The starting design is a 68-residue minibinder modelled against an SgcJ/EcaC family oxidoreductase from Actinomycetota. It lays one strand alongside a strand of the target, while its first helix and C-terminal loop rest on the neighboring surface. All structures and binding effects here are inferred by computation, not observed in experiments.

Target sequence: MKAETPEHVIELFTEALNGGDVEGALALYEPEATFAPQPGEQVKGLEEIRAALDPFVALKPRMHGEITKVLTAGDVALVMNRWELEGRTRDGTAVEMRGHSADVLRRSPNAGWRLLIDDPWGGGG

Starting binder: MKELTPEERERKKKLLKKLLSKYKGVEVTIKDEDGNVVASMSSDGDMEFPNVDNFDINPADFPFLFDN

Backbone model:
């Protein structure tokens, strides 16, 4: 399935993580995408992004969010999303986080909209 | 559970502070298995460690919170 709007990509990504579907999440990235697994850090390309997503998925997260901004210029969009995450390690430790992302998405005729830059921390406080 | 020495407690707090400080602008809460808050950080970067003595932190369980 192709995402017809930038917003739909964010929704599909959230659903994939909540379902433990790493392959579904990876399918939403451009092959050359950048992901920021921590503030100030980045990984590039699907192999590195998969490795960076595995620890998030291991928490069995429950995520949801509210899109706060969408700006579109042709085949490029900026999407900001205020997100919440609840997760738990296998020993029962709970982690709760709330943040504000800034993502860059790009549309192609064959694939629809996909993540080009995924920055969970980019929206600031 | 065995009480931590003051040195052990401070080392544990320092590790958590270093890790959480990377996430300024993000609200973070860590709870033990009983639901007690072990560590928290507000979006402004204010931190609290109310029950850190009773928490056995394993960095491998928190890869996106710990520097790999």
């Amino acid at each position: 399935m192709k995402a017809e709007t930038p917003e739909h990509v964010i929704e599909l990504f959230t659903e994939a993580l909540n379902g433990g579907d790493v392959e579904g999440a990876l399918a939403l990235y451009e092959p050359e995408a950048t992901f920021a697994p921590q503030p100030g850090e980045q990984v590039k390309g699907l192999e590195e992004i998969r490795a960076a997503l595995d620890p998030f998925v291991a928490l069995k997260p429950r995520m949801h969010g509210e899109i706060t901004k969408v700006l579109t210029a042709g085949d490029v969009a900026l999407v900001m999303n205020r997100w919440e995450l609840e997760g738990r390690t296998r020993d029962g430790t709970a982690v709760e986080m709330r943040g504000h992302s800034a993502d860059v998405l790009r549309r192609s005729p064959n694939a629809g909209w996909r993540l080009l830059i995924d920055d969970p921390w980019g929206g600031g406080g | 559970m065995k009480e931590l020495t003051p040195e052990e407690r401070e080392r544990k707090k320092k590790l958590l502070k270093k890790l959480l400080s990377k996430y300024k602008g993000v609200e973070v809460t860590i709870k033990d298995e009983d639901g007690n808050v072990v560590a928290s950080m507000s979006s402004d970067g204010d931190m609290e460690f109310p029950n850190v003595d009773n928490f056995d932190i394993n960095p491998a369980d928190f890869p996106f919170l710990f520097d790999n």

Binder residues E27, T29 and K31 make backbone hydrogen bonds with target R98, E96 and A94, respectively. Binder Y23, V26, V28, F64 and L65 gather around target M97, with Y23 and V26 also reaching target W121. In the C-terminal loop, binder F62 lies against target T89, T93 and V95, and the backbone bonds to target Q38. Each round edits the binder and is compared with the baseline, meaning the best design so far.

Round 1 combines V26->W, P63->W and L65->Y, and is predicted to weaken binding sharply. The old side chains lay against target M97, W121 and P55, and the variant has no reliable pose. Three bulkier aromatics may overcrowd the interface, but their effects cannot be separated.

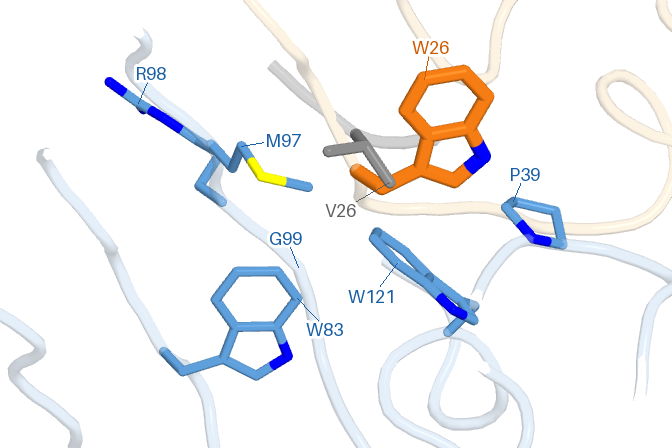
V26->W near target M97 and W121, with the old side chain in gray, the new one in orange and target residues in blue. These views use one predicted model apiece and draw its polar contacts as dashes; only those that persist from model to model count as bonds in the text.

Round 2 makes K31->R, which is predicted to be neutral. Arginine keeps both the backbone bond to target A94 and the salt bridge to target E96, so either long, positive side chain seems to serve. The starting design remains the baseline.

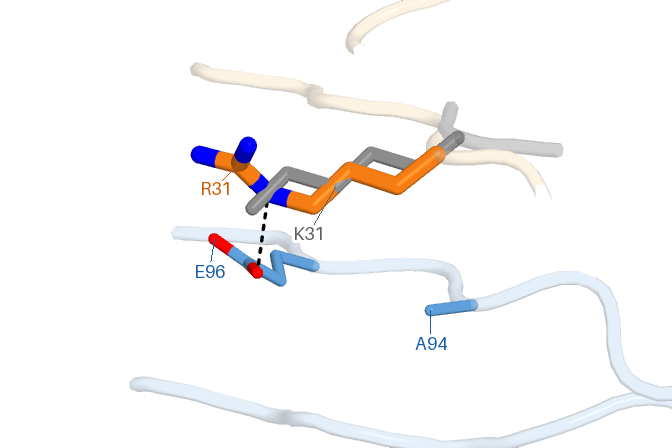
K31->R beside target A94 and E96.

In round 3, Y23->L, D61->L and F64->Y together are computed to be highly unfavorable. No dependable pose emerges. Binder Y23 had covered target Q38, P39, M97 and W121, D61 had touched target T89, and F64 had sat against target F56, L59 and M97. Losing one ring and adding a hydroxyl in a greasy site are both plausible costs.

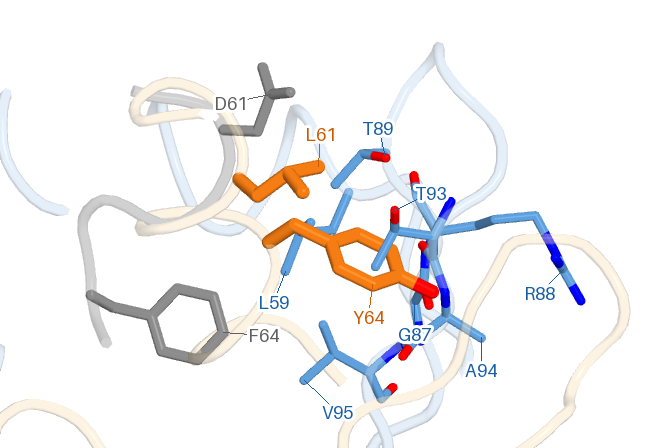
F64->Y and D61->L near target L59, T89 and V95, with the variant laid onto the earlier pose.

Round 4 pairs F55->A with D67->P and is predicted to strengthen binding. Binder D67 had been close to the like-charged target E41, whereas proline removes that charge and rests against target Q38. Alanine only grazes target T93, where phenylalanine had packed, and binder F64 loses touch with target L59. Relief of repulsion is a reasonable guess, though neither edit is isolated. Both enter the baseline.

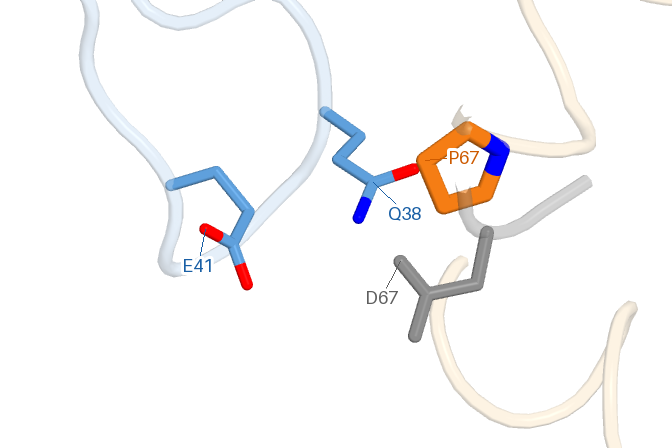
D67->P beside target Q38 and E41.

Round 5, with Y23->S and V28->H, is expected to be a much weaker binder. The model cannot place it with confidence. Serine is too short to replace a ring that hydrogen-bonded to target Q38 and covered P39 and W121, while histidine brings polarity where valine met target M97. Either could disrupt this hydrophobic patch.

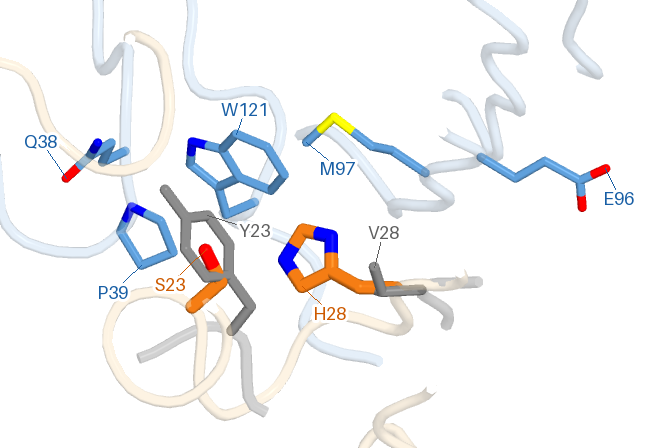
Y23->S and V28->H near target Q38, P39, M97 and W121.

The round 6 edits, V26->A and P67->D, are predicted to be deleterious. Alanine still reaches target W121 but no longer M97, and aspartate gives up the proline's contact with target Q38. Binder F64 regains target L59, which apparently does not make up for the lost packing.

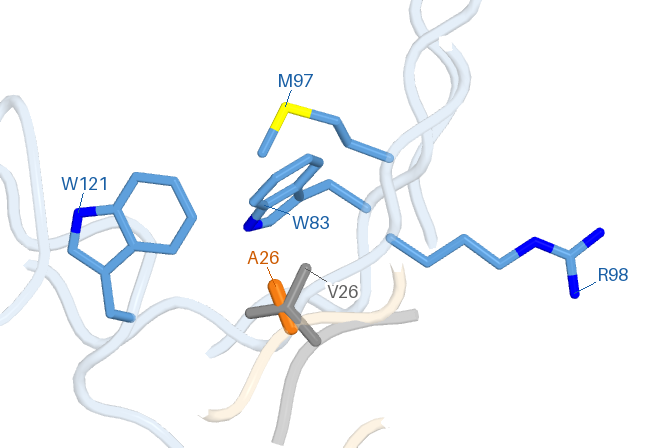
V26->A near target M97 and W121.

Round 7 introduces K31->I and D61->N, with no predicted change in binding. Isoleucine keeps the strand pairing but loses the salt bridge to target E96. Asparagine trades a salt bridge with target R90 for a backbone bond to it, and removes a negative charge near target D91. Binder F64 also picks up target L59 and V95. Gains and losses may cancel, and the baseline stays.

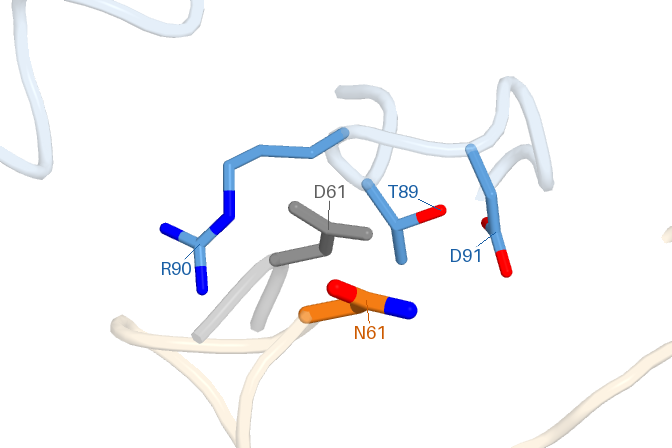
D61->N beside target T89, R90 and D91.

For round 8, E27->S with D32->K is computed to be strongly unfavorable. Serine retains the backbone bond to target R98 but loses the glutamate's salt bridge and packing against it. Lysine drops a faint contact with target G92, and binder V26 slips off target M97. Strand pairing alone may not be enough here, although the charge reversal could also contribute.

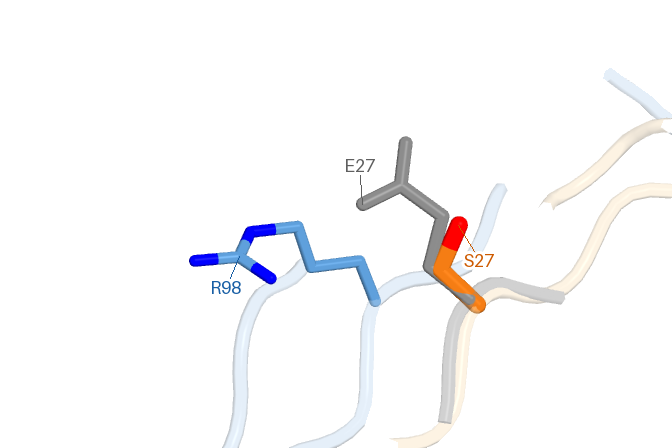
E27->S beside target R98.

Round 9 tries K31->R on the current baseline and is predicted to be neutral. The bond to target A94 and the salt bridge to target E96 persist, while the lysine's packing against E96 disappears at no evident cost.

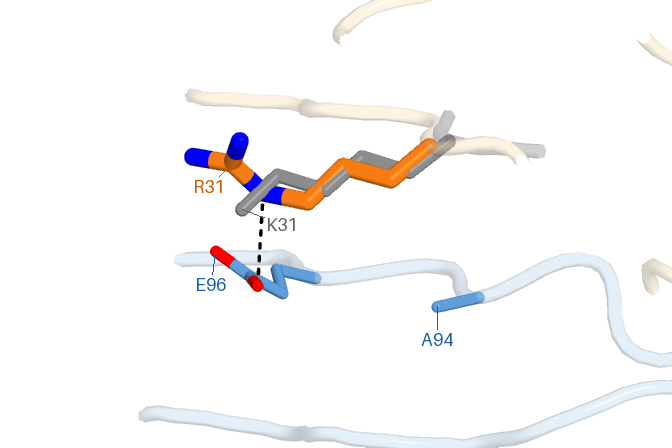
K31->R with target A94 and E96.

Round 10 brings E27->Q, T29->F and P67->K, and is expected to bind about as well as the baseline. Glutamine still lies along target R98 and replaces the salt bridge with a hydrogen bond, suggesting that the charge is dispensable if a long polar side chain remains. Phenylalanine simply keeps the backbone bond to target E96, and lysine only brushes target Q38. None is carried forward.

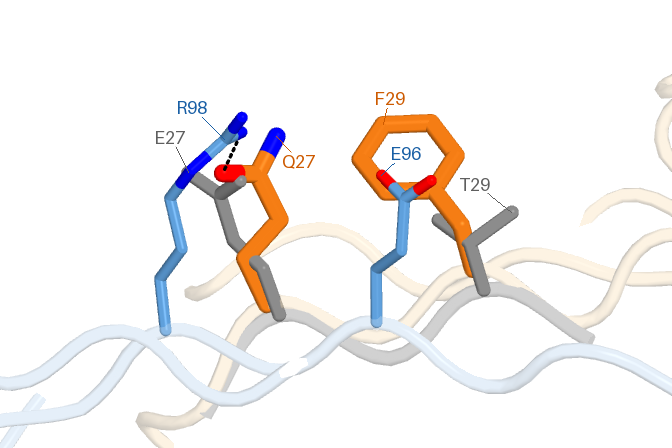
E27->Q and T29->F beside target R98 and E96.

Round 11 makes the single edit A60->E, which is predicted to be beneficial. Alanine had no consistent contact, and glutamate comes just within reach of target R90. Binder F64 also gains a backbone bond to target Q38 and packs against target L59. Attraction to the arginine or a better-seated loop could explain the gain, though no salt bridge appears. E60 joins the baseline.

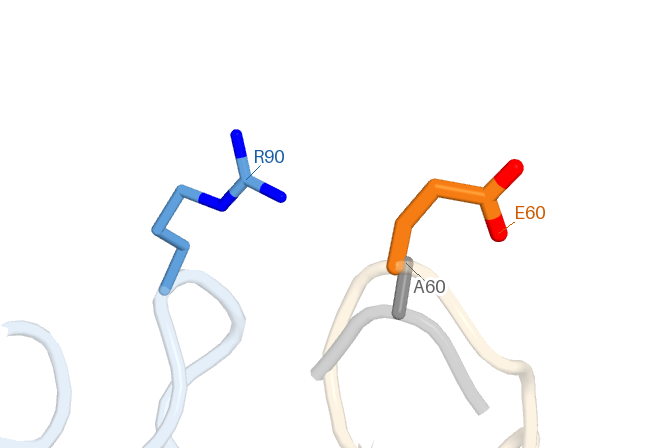
A60->E near target R90.

In round 12, K31->R is computed to make no real difference. Its interactions with target A94 and E96 match those of lysine. Binder F64 loses contact with target M97 without an apparent penalty, and lysine stays.

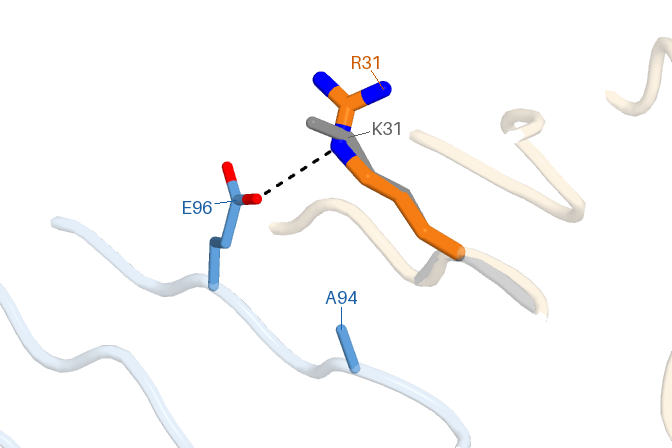
K31->R next to target A94 and E96.

Round 13 combines K24->Y and E27->Y, which are predicted to be severely deleterious. The variant lacks a trustworthy pose. Binder K24 had no regular target contact, whereas E27 had a salt bridge to target R98, making the latter edit the more obvious suspect, though an unproven one.

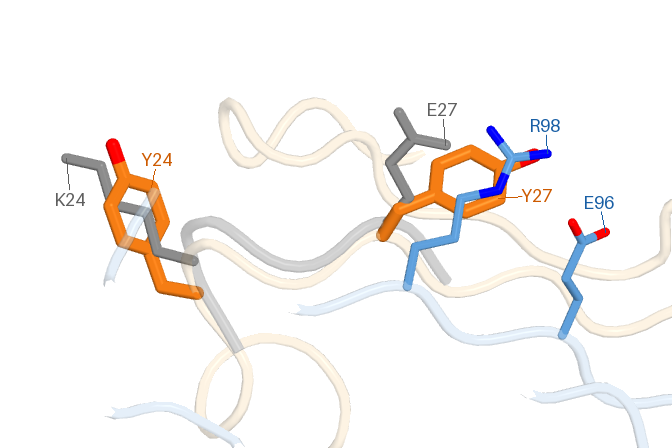
E27->Y and K24->Y, with target E96 and R98.

Round 14 makes A55->T, D61->N and F64->H, and is expected to be a far weaker binder. Threonine makes no lasting contact, and asparagine hydrogen-bonds to target D91. Histidine merely grazes target P55, losing the phenylalanine's packing against target F56, L59, V95 and M97 and its backbone bond to Q38. Since D61->N was tolerated in round 7, the polar ring in a hydrophobic site is the likeliest cause.

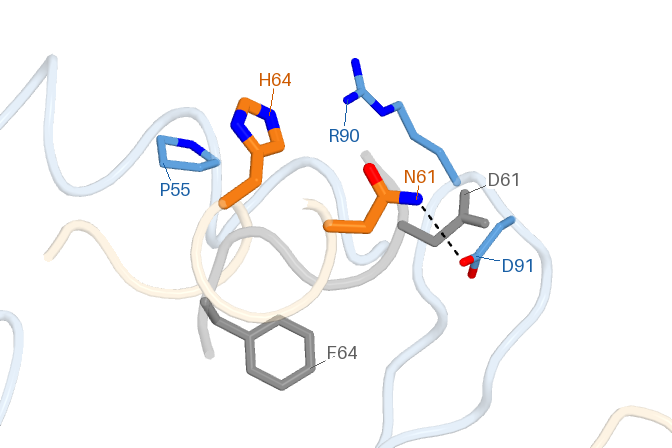
F64->H and D61->N near target P55, R90 and D91, with the old binder laid onto the new pose.

Round 15 makes Y23->F, I30->L and D61->N, a combination computed to be favorable. Phenylalanine keeps the ring against target P39, M97 and W121 and adds Q38. Leucine packs against target V95, where isoleucine had only skimmed target T93 and A94, although binder F62 loses its own contact with V95. Asparagine gives up the salt bridge to target R90 but replaces likely repulsion from target D91 with a hydrogen bond. The backbone of binder L65 also bonds to target Q38. All three edits enter the baseline and share the credit.

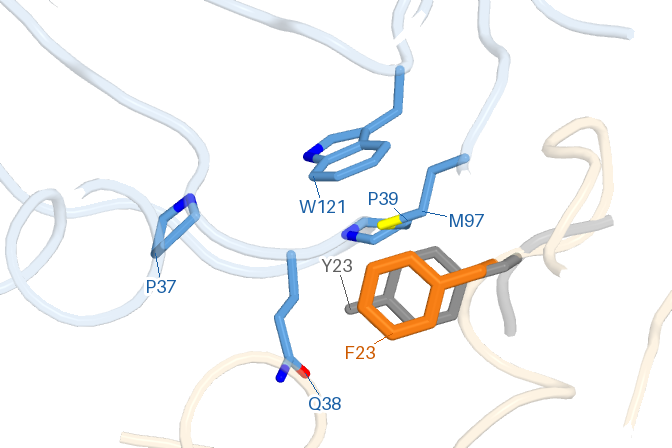
Y23->F among target Q38, P39, M97 and W121.

In round 16, L30->Y with E60->R is predicted to weaken binding greatly. Tyrosine still meets target V95, but arginine loses the light contact with target R90, and binder F66 loses its backbone bond to target Q38. A positive charge near R90 or the larger ring might unsettle the loop.

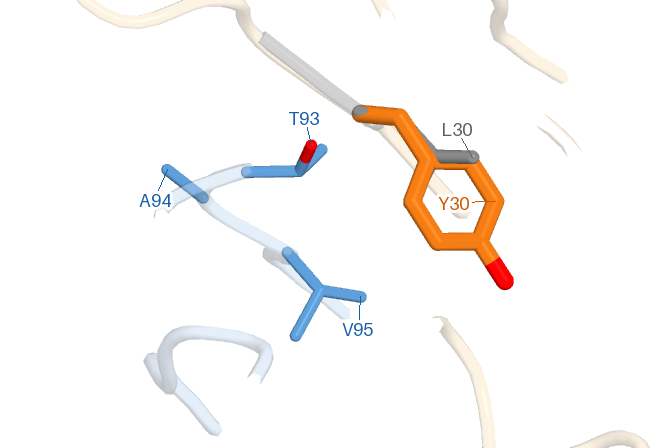
L30->Y beside target T93, A94 and V95.

Round 17 makes V28->I and is predicted to be neutral. Both branched hydrophobic side chains rest against target M97, so the extra carbon seems to fit without adding anything. Valine is kept.

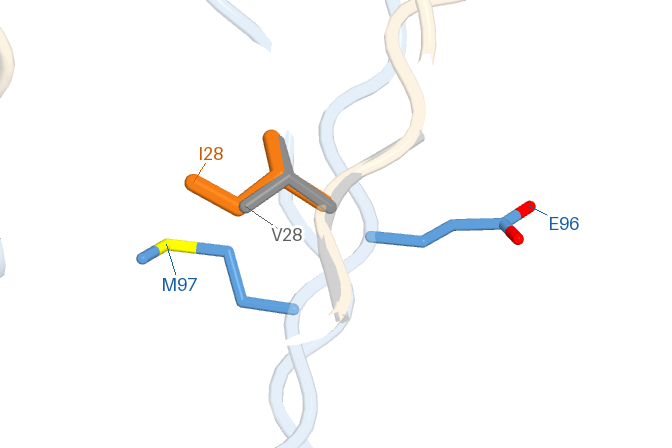
V28->I beside target E96 and M97.

The round 18 set, K22->M, V26->W and N61->R, is computed to be very unfavorable. There is no convincing pose to inspect. Binder K22 had only skirted target Q38, P39 and E41, while V26 packed on target M97 and W121 and N61 bonded to target D91. Tryptophan at 26 also featured in round 1, which hints at crowding, but it is never tested alone.

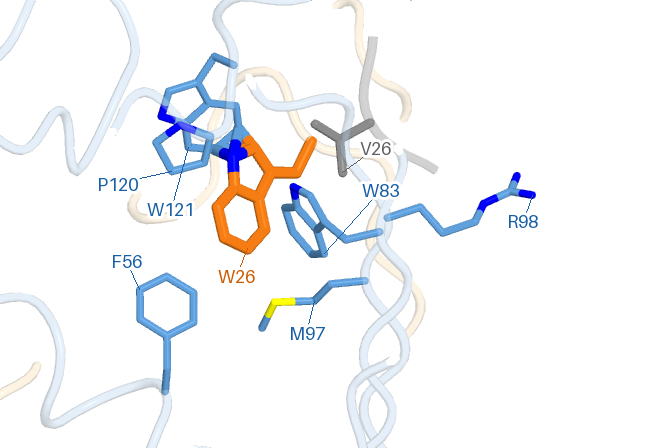
V26->W near target W83, M97 and W121.

Round 19 pairs E27->Y with T29->R and is predicted to weaken binding substantially. Both keep their backbone bonds, and tyrosine still lies against target R98, but the salt bridge is gone. Binder F64, L65 and F66 lose their backbone bonds to target Q38, and binder D56 approaches the like-charged target D91. The damage seems to spread to the loop, for reasons the contacts do not reveal.

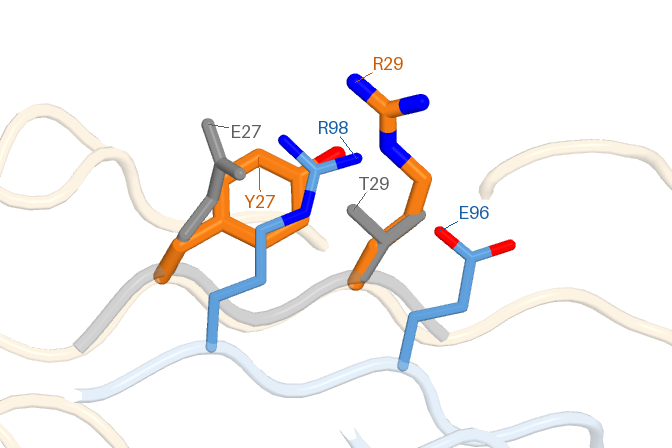
E27->Y and T29->R beside target R98 and E96.

The best design overall comes from round 15 and carries Y23->F, I30->L, F55->A, A60->E, D61->N and D67->P. It has a confidently modelled interface and is expected to be a much stronger binder than the starting design.

Final binder: MKELTPEERERKKKLLKKLLSKFKGVEVTLKDEDGNVVASMSSDGDMEFPNVDNADINPENFPFLFPN

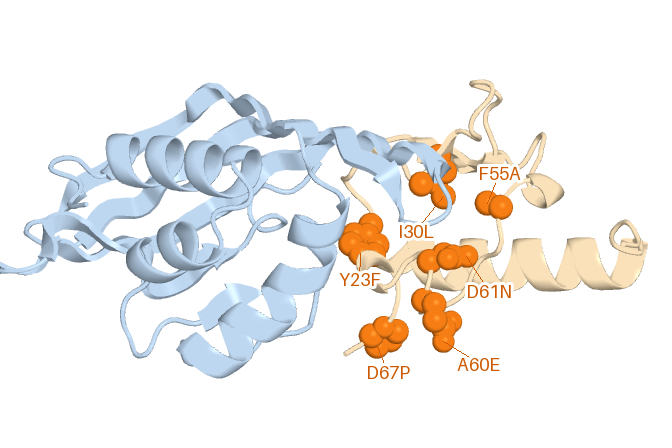
The whole final complex, with the target in pale blue, the binder in pale orange and side chains that differ from the start as orange spheres.

For this target, the predictions favor a binder strand paired with target A94, E96 and R98, flanked by hydrophobic packing around target M97. That means an aromatic ring at binder 23, valine at 26, valine or isoleucine at 28, leucine at 30 and phenylalanine at 64, with the backbone of 64 to 66 bonded to target Q38. Binder 27 appears to need glutamate or glutamine against target R98, while 31 accepts lysine or arginine equally.

At the edges, the predictions favor glutamate at binder 60 near target R90, a neutral asparagine at 61 beside target D91, and a non-acidic residue such as proline at 67. They argue against shrinking 23, enlarging 26 to tryptophan, putting serine or tyrosine at 27, and adding polar groups at 28 or 64. Most of these preferences come from combined edits, so they are less certain than the single-edit results at 28, 31 and 60.